The target is a bacterial antitoxin, or possibly one domain of it. Its site is a largely hydrophobic surface formed by helices, with a strand and loop region alongside and several charged residues around it.

Target sequence: MDVISYSDTRAHLKEVMDRVVADRAPVVVSRQKAESVVMISLSDWNAIEESMHLLSTEANRKRLMAAIGQLEGGNGKASDLIEP

The starting design is a 67-residue minibinder: EPPRLSEASRALFELMLRWLIEQGIITEEQADRVMRAVERYAEEVGDKSDFPTRMRFFLKSIPEALQ

The binder's first helix lies against the target's strand region and its W45, I48 and M52, while the third runs from target R24 to M65, I68 and E72. All structures here are computed, and every verdict on binding comes from a prediction about the interface, not a measurement. Each mutant is compared with the parent, meaning the best design so far.

Does K60E improve recognition of the target? No, predicted recognition worsens. In the parent, K60 on the third helix rests against target I68 and forms a salt bridge with target E72. Glutamate would put like charges together, which may be why the mutant has no reliable placement. K60 stays.

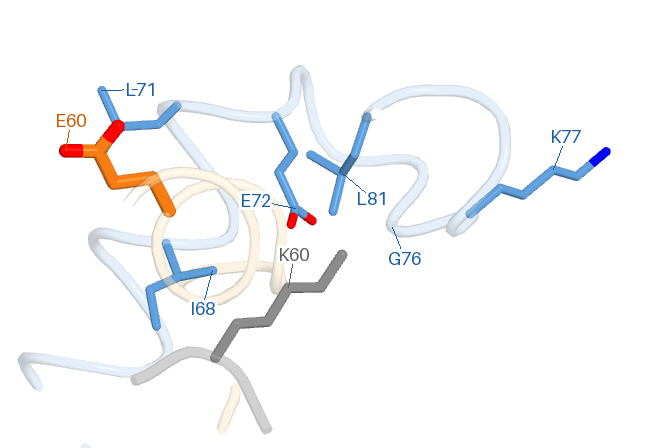
K60E overlaid on the parent's pose near target I68 and E72, with the old side chain gray, the new one orange and target residues blue. In every panel, a dashed line is a polar contact in that particular model; only those that persist from model to model count as bonds in the text.

Do M16L and W19Y together leave binding better or worse than the parent's? Worse, by prediction. On the first helix, M16 touches target I48 and M52, and W19 also meets M52. The mutant cannot be placed with confidence. Shorter or smaller side chains may cover this hydrophobic patch less well, but neither edit can be blamed alone.

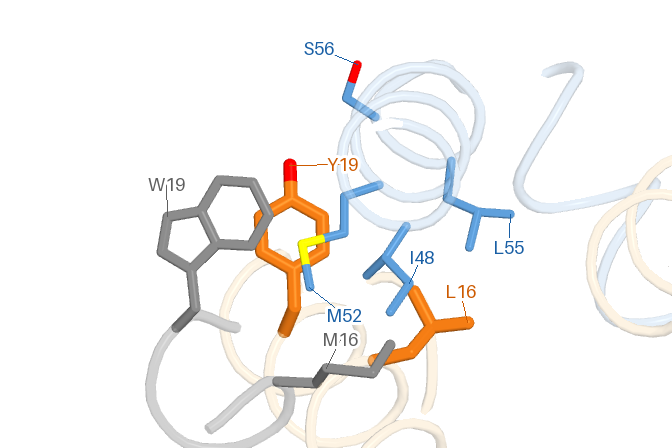
M16L and W19Y beside target I48, M52, L55 and S56.

After V45E, does predicted binding go down? Yes, it goes down. V45, on the binder's second helix, has no steady contact with the target, and the mutant's pose is uncertain. The contacts do not explain this loss.

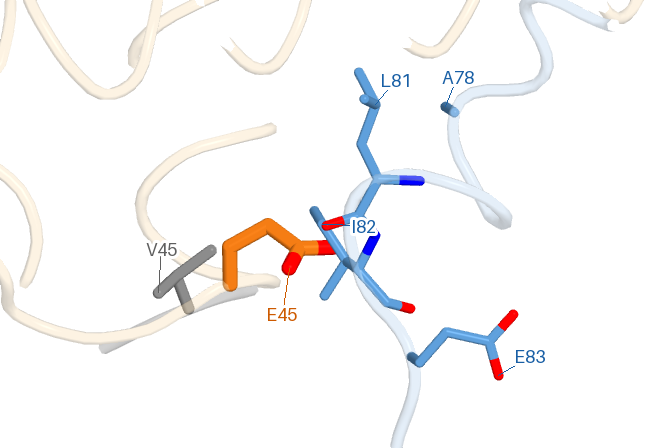
V45E overlaid on the parent's pose, with target A78, L81, I82 and E83.

Following P63L, how does the binder compare with the parent? It is predicted to bind far better. Proline at this third-helix position touches only target M65, whereas leucine reaches target L55, R61, L64 and M65. Binder R56 also gains a hydrogen bond to the backbone of target A78. Leucine probably fills a hydrophobic hollow, and it restores a backbone NH that may steady the helix. This mutant becomes the parent.

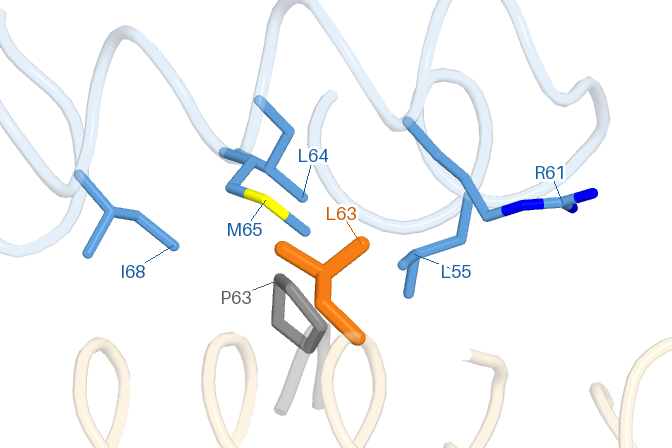
P63L among target L55, R61, L64 and M65.

Does M55L confer better recognition of the target? Yes, modelled recognition improves. This third-helix side chain trades contact with target I48 for A47. Binder L12 now reaches target I48, binder D50 meets target R24, and binder F51 forms a backbone-to-backbone hydrogen bond with R24. These gains seem to outweigh the contacts lost between binder R56 and target A78, and between binder L66 and target R61. The edit is kept.

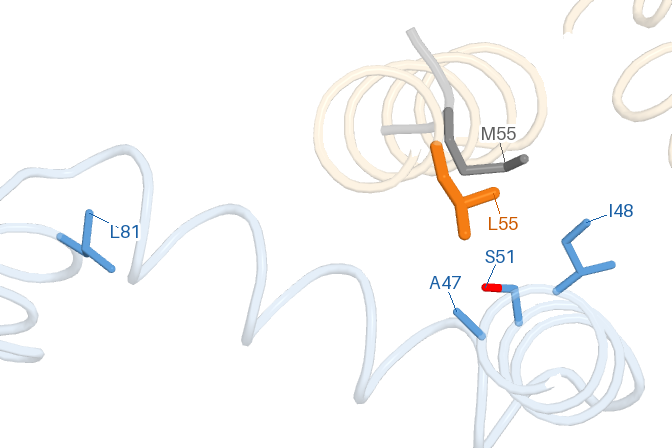
M55L next to target A47, I48 and S51.

Is binding better or worse with K48R and R56L? Better, the prediction says. Binder loop position 48 makes no lasting target contact as either lysine or arginine. On the third helix, R56 only grazes target L71, while leucine settles against target I68, L71 and A78. That nonpolar match is the likelier cause, though the edits are not tested apart. Both carry forward.

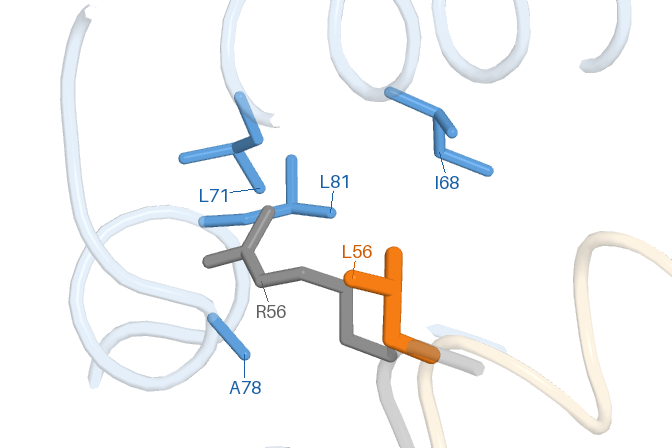
R56L beside target I68, L71 and A78.

Once D50N and I62V are made, is binding expected to fall? Yes, and steeply. Binder loop residue 50 still touches target R24, but residue 62 on the third helix moves from target L55 to L64 and A67. The pose shifts, and binder F51 loses its hydrogen bond to target R24 and its packing against P26 and D44. New contacts, including a salt bridge from binder R33 to target E72, apparently cannot compensate. Neither edit is kept.

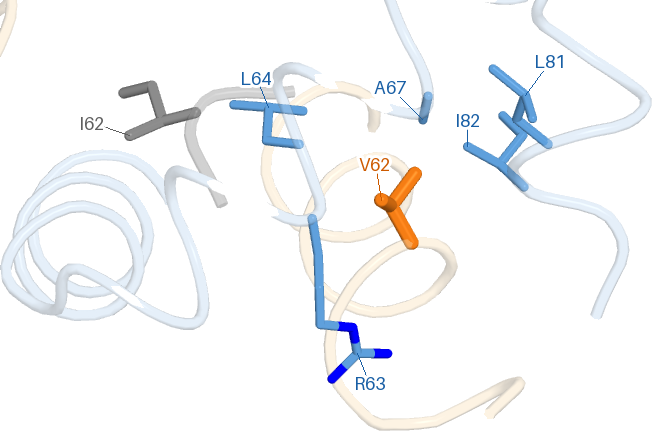
I62V near target L64 and A67, with the parent overlaid on the new pose.

With D50N alone, how does the mutant measure up to the parent? Its predicted binding is far worse. Asparagine adds hydrogen bonds to target R24, yet the pose again shifts, and binder F51 loses its backbone bond to R24 and its contact with target P26. This edit is thus enough for a large loss without I62V. Aspartate's negative charge beside the arginine may help hold the loop in register.

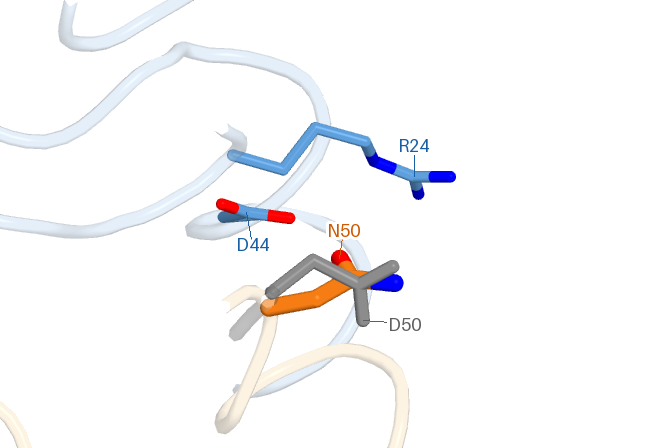
D50N near target R24 and D44, with the parent overlaid on the new pose.

Does D50W help the binder recognize the target? No, computed recognition is much poorer. Where aspartate lies against target R24, tryptophan finds no steady partner, and the binder adopts a different pose. As with asparagine, the missing charge may matter, here with extra bulk added.

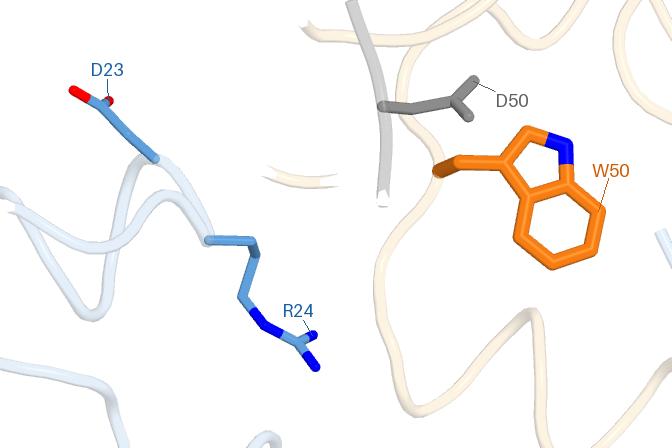
D50W with target D23 and R24.

Does L12F make for better or worse binding? Far worse, as modelled. L12 on the first helix nestles among target P26, V38, I40 and I48, and with phenylalanine no dependable pose emerges. The ring is hydrophobic too, but is probably too large or rigid for this pocket.

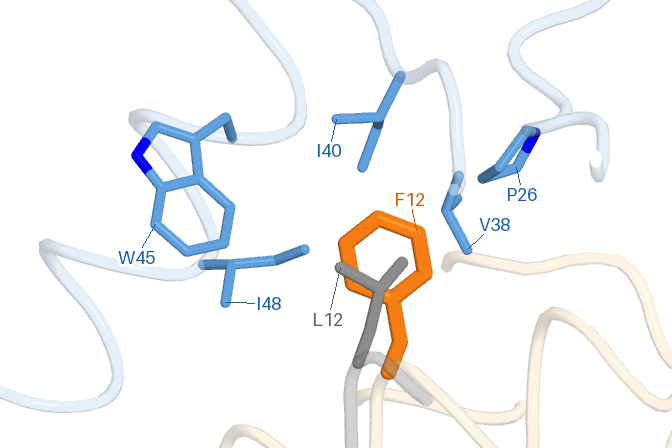
L12F among target P26, V38, I40 and I48.

After P52S, does predicted binding drop? Yes, it drops. P52, near the start of the third helix, presses against target R24, whereas serine only brushes target R24 and D44. The proline ring likely offers a firm nonpolar surface for the arginine's long side chain, which a small polar residue cannot match.

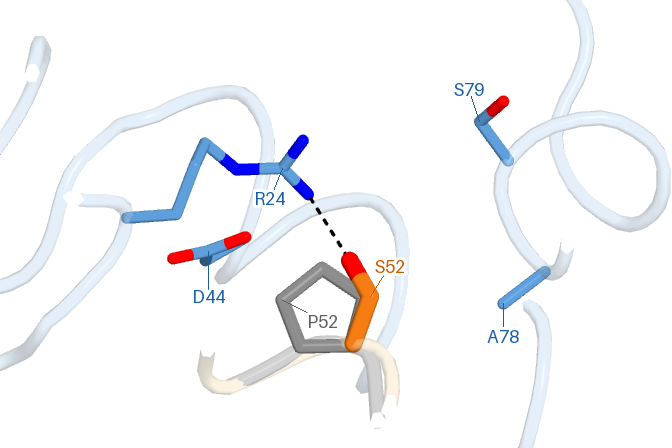
P52S beside target R24 and D44.

Following A11G, where does the binder stand against the parent? It is expected to bind far worse. A11 on the first helix makes only glancing contact with target V38, and the mutant has no trustworthy placement. So small a contact hardly explains the loss; glycine's flexibility may weaken the helix.

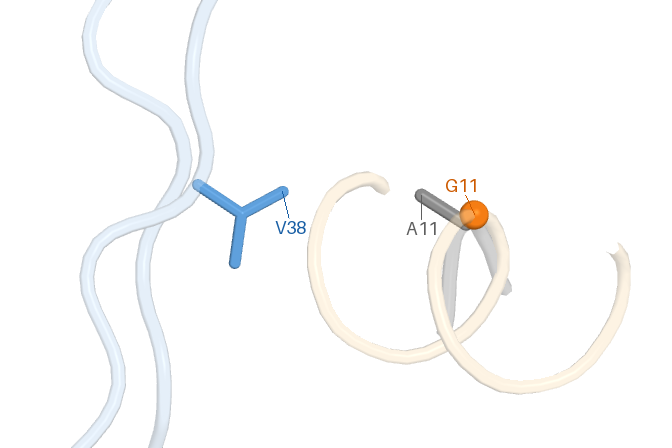
A11G overlaid on the parent's pose, near target V38.

Is recognition improved by L63Q? No, it is predicted to worsen. The parent's L63 contacts target R61, L64 and M65, and glutamine keeps only M65, much as proline did. Since glutamine suits a helix, this suggests that leucine's advantage comes at least partly from hydrophobic packing.

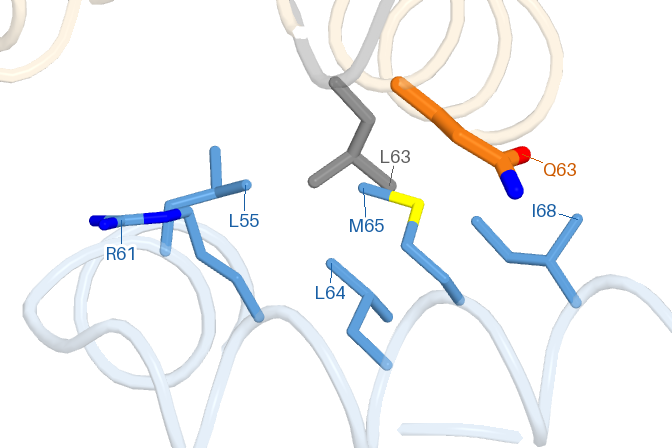
L63Q with target R61, L64 and M65.

Does Q67V leave the binder better or worse off? Far worse in predicted binding. Q67, the binder's last residue, scarcely reaches target M65, and the valine mutant's pose is unresolved. Nothing in the contacts accounts for so large an effect.

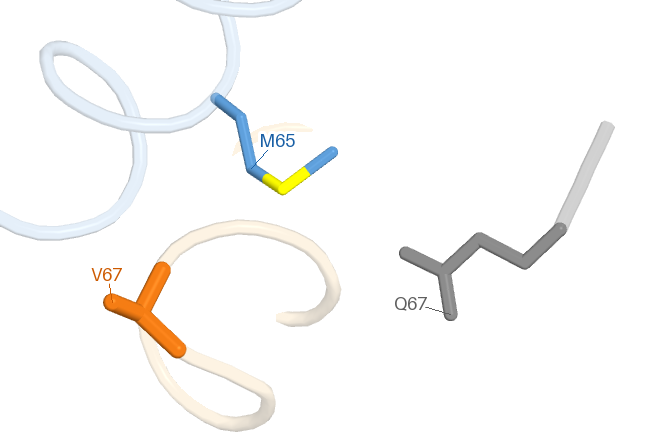
Q67V overlaid on the parent's pose, beside target M65.

Does modelled binding decline after A8I? Yes, sharply. A8 on the first helix sits against target P26 and V27, and the mutant cannot be reliably positioned. A methyl group seems to be about all that fits, so branched isoleucine may push the helix off the strand.

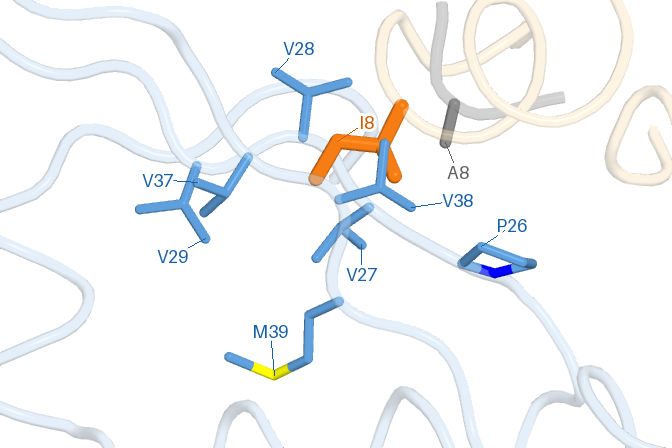
A8I overlaid on the parent's pose, against target P26, V27, V28 and V38.

How does the F51D mutant compare with the parent? Its computed binding is far weaker. F51, at the start of the third helix, contacts target P26, D44 and I48 and hydrogen-bonds through its backbone to target R24. Aspartate retains only a faint touch on R24, in a different pose. It removes the aromatic surface and may also be repelled by target D44.

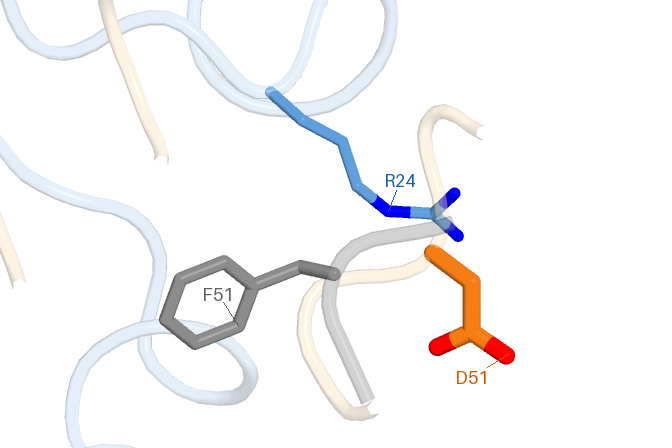
F51D near target R24, with the parent overlaid on the new pose.

Do L20F and L56R sharpen recognition of the target? No, predicted recognition worsens greatly. L20 on the first helix touches target L55, and L56 on the third covers target I68, L71 and A78. The mutant has no convincing pose. Restoring arginine probably gives up nonpolar packing, and phenylalanine may crowd its neighbors, but their shares cannot be separated.

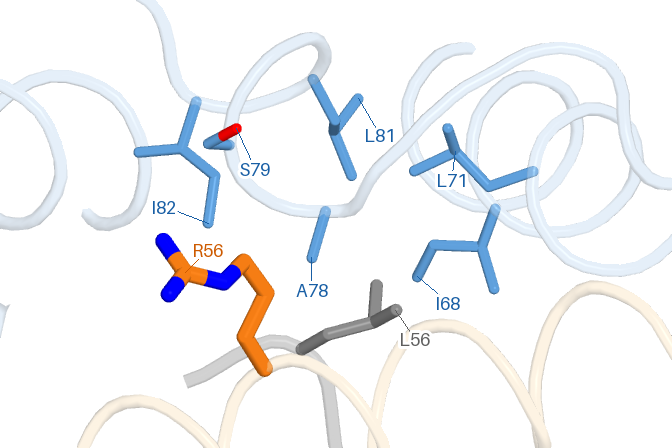
L56R overlaid on the parent's pose, near target I68, L71 and A78.

With T53I, is binding better or worse than the parent's? Much worse, according to the prediction. T53 on the third helix just skims target A78, and the mutant's placement is doubtful. This slight contact leaves the result unexplained.

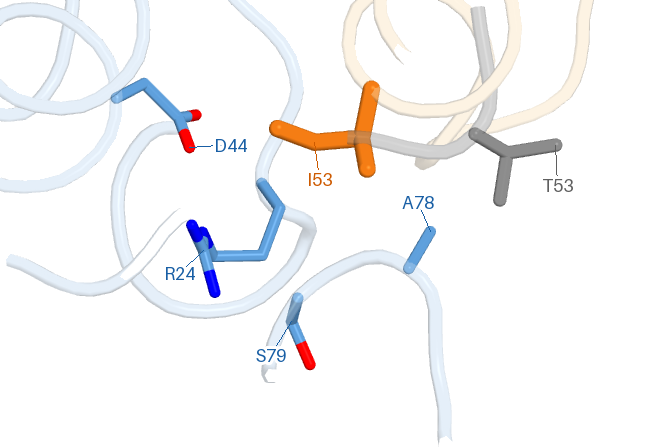
T53I overlaid on the parent's pose, with target R24, D44, A78 and S79.

After I25Y, does expected binding go down? Yes, a long way. I25, in the loop after the first helix, touches target S56. Tyrosine keeps that contact and adds packing and a backbone hydrogen bond with target R61. However, the pose shifts: binder E7 loses its hold on target D2 and V3, and binder A8 leaves target V27. The local gain appears to come at the expense of the first helix's anchoring, and the parent stands.

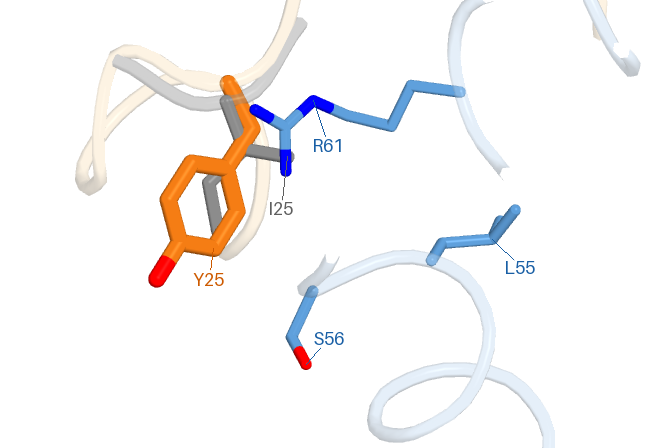
I25Y near target L55, S56 and R61, with the parent overlaid on the new pose.

The best design overall carries K48R, M55L, R56L and P63L. It is predicted to bind far better than the starting design, with a confidently modelled interface.

Final sequence: EPPRLSEASRALFELMLRWLIEQGIITEEQADRVMRAVERYAEEVGDRSDFPTRLLFFLKSILEALQ

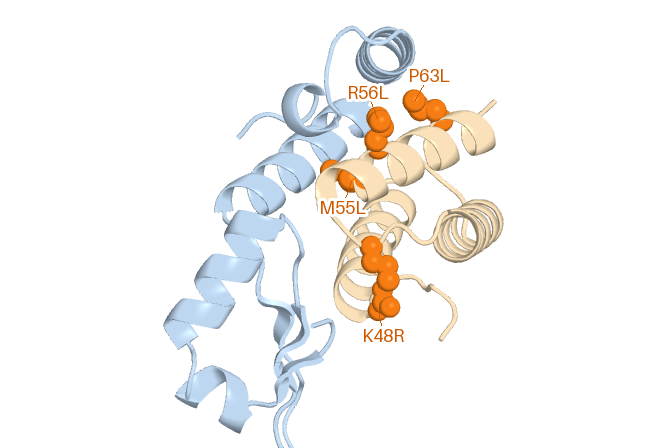
The final complex, with the target pale blue, the binder pale orange and the side chains changed by K48R, M55L, R56L and P63L as orange spheres.

Against this target, the predictions favor a third helix with a leucine-rich face. Binder L63 meets target R61, L64 and M65, binder L55 meets target A47 and I82, and binder L56 covers target I68, L71 and A78, although its benefit is seen only alongside K48R. Binder position 60 is better positive than negative, opposite target E72. Around target R24, the preferred binder residues are an acidic D50, an aromatic F51 and a rigid P52.

On the first helix, the predictions favor a close hydrophobic fit: alanine at 8 and 11, leucine at 12, and M16 and W19 retained together over target M52, with isoleucine at 25 in the following loop. They disfavor extra bulk at binder positions 8, 12 and 25, glycine at 11, and polar replacements at 51, 52 and 63. Even binder V45, T53 and Q67, with little or no target contact, are not free to change, and new hydrogen bonds bring no predicted benefit in the mutants whose pose shifts.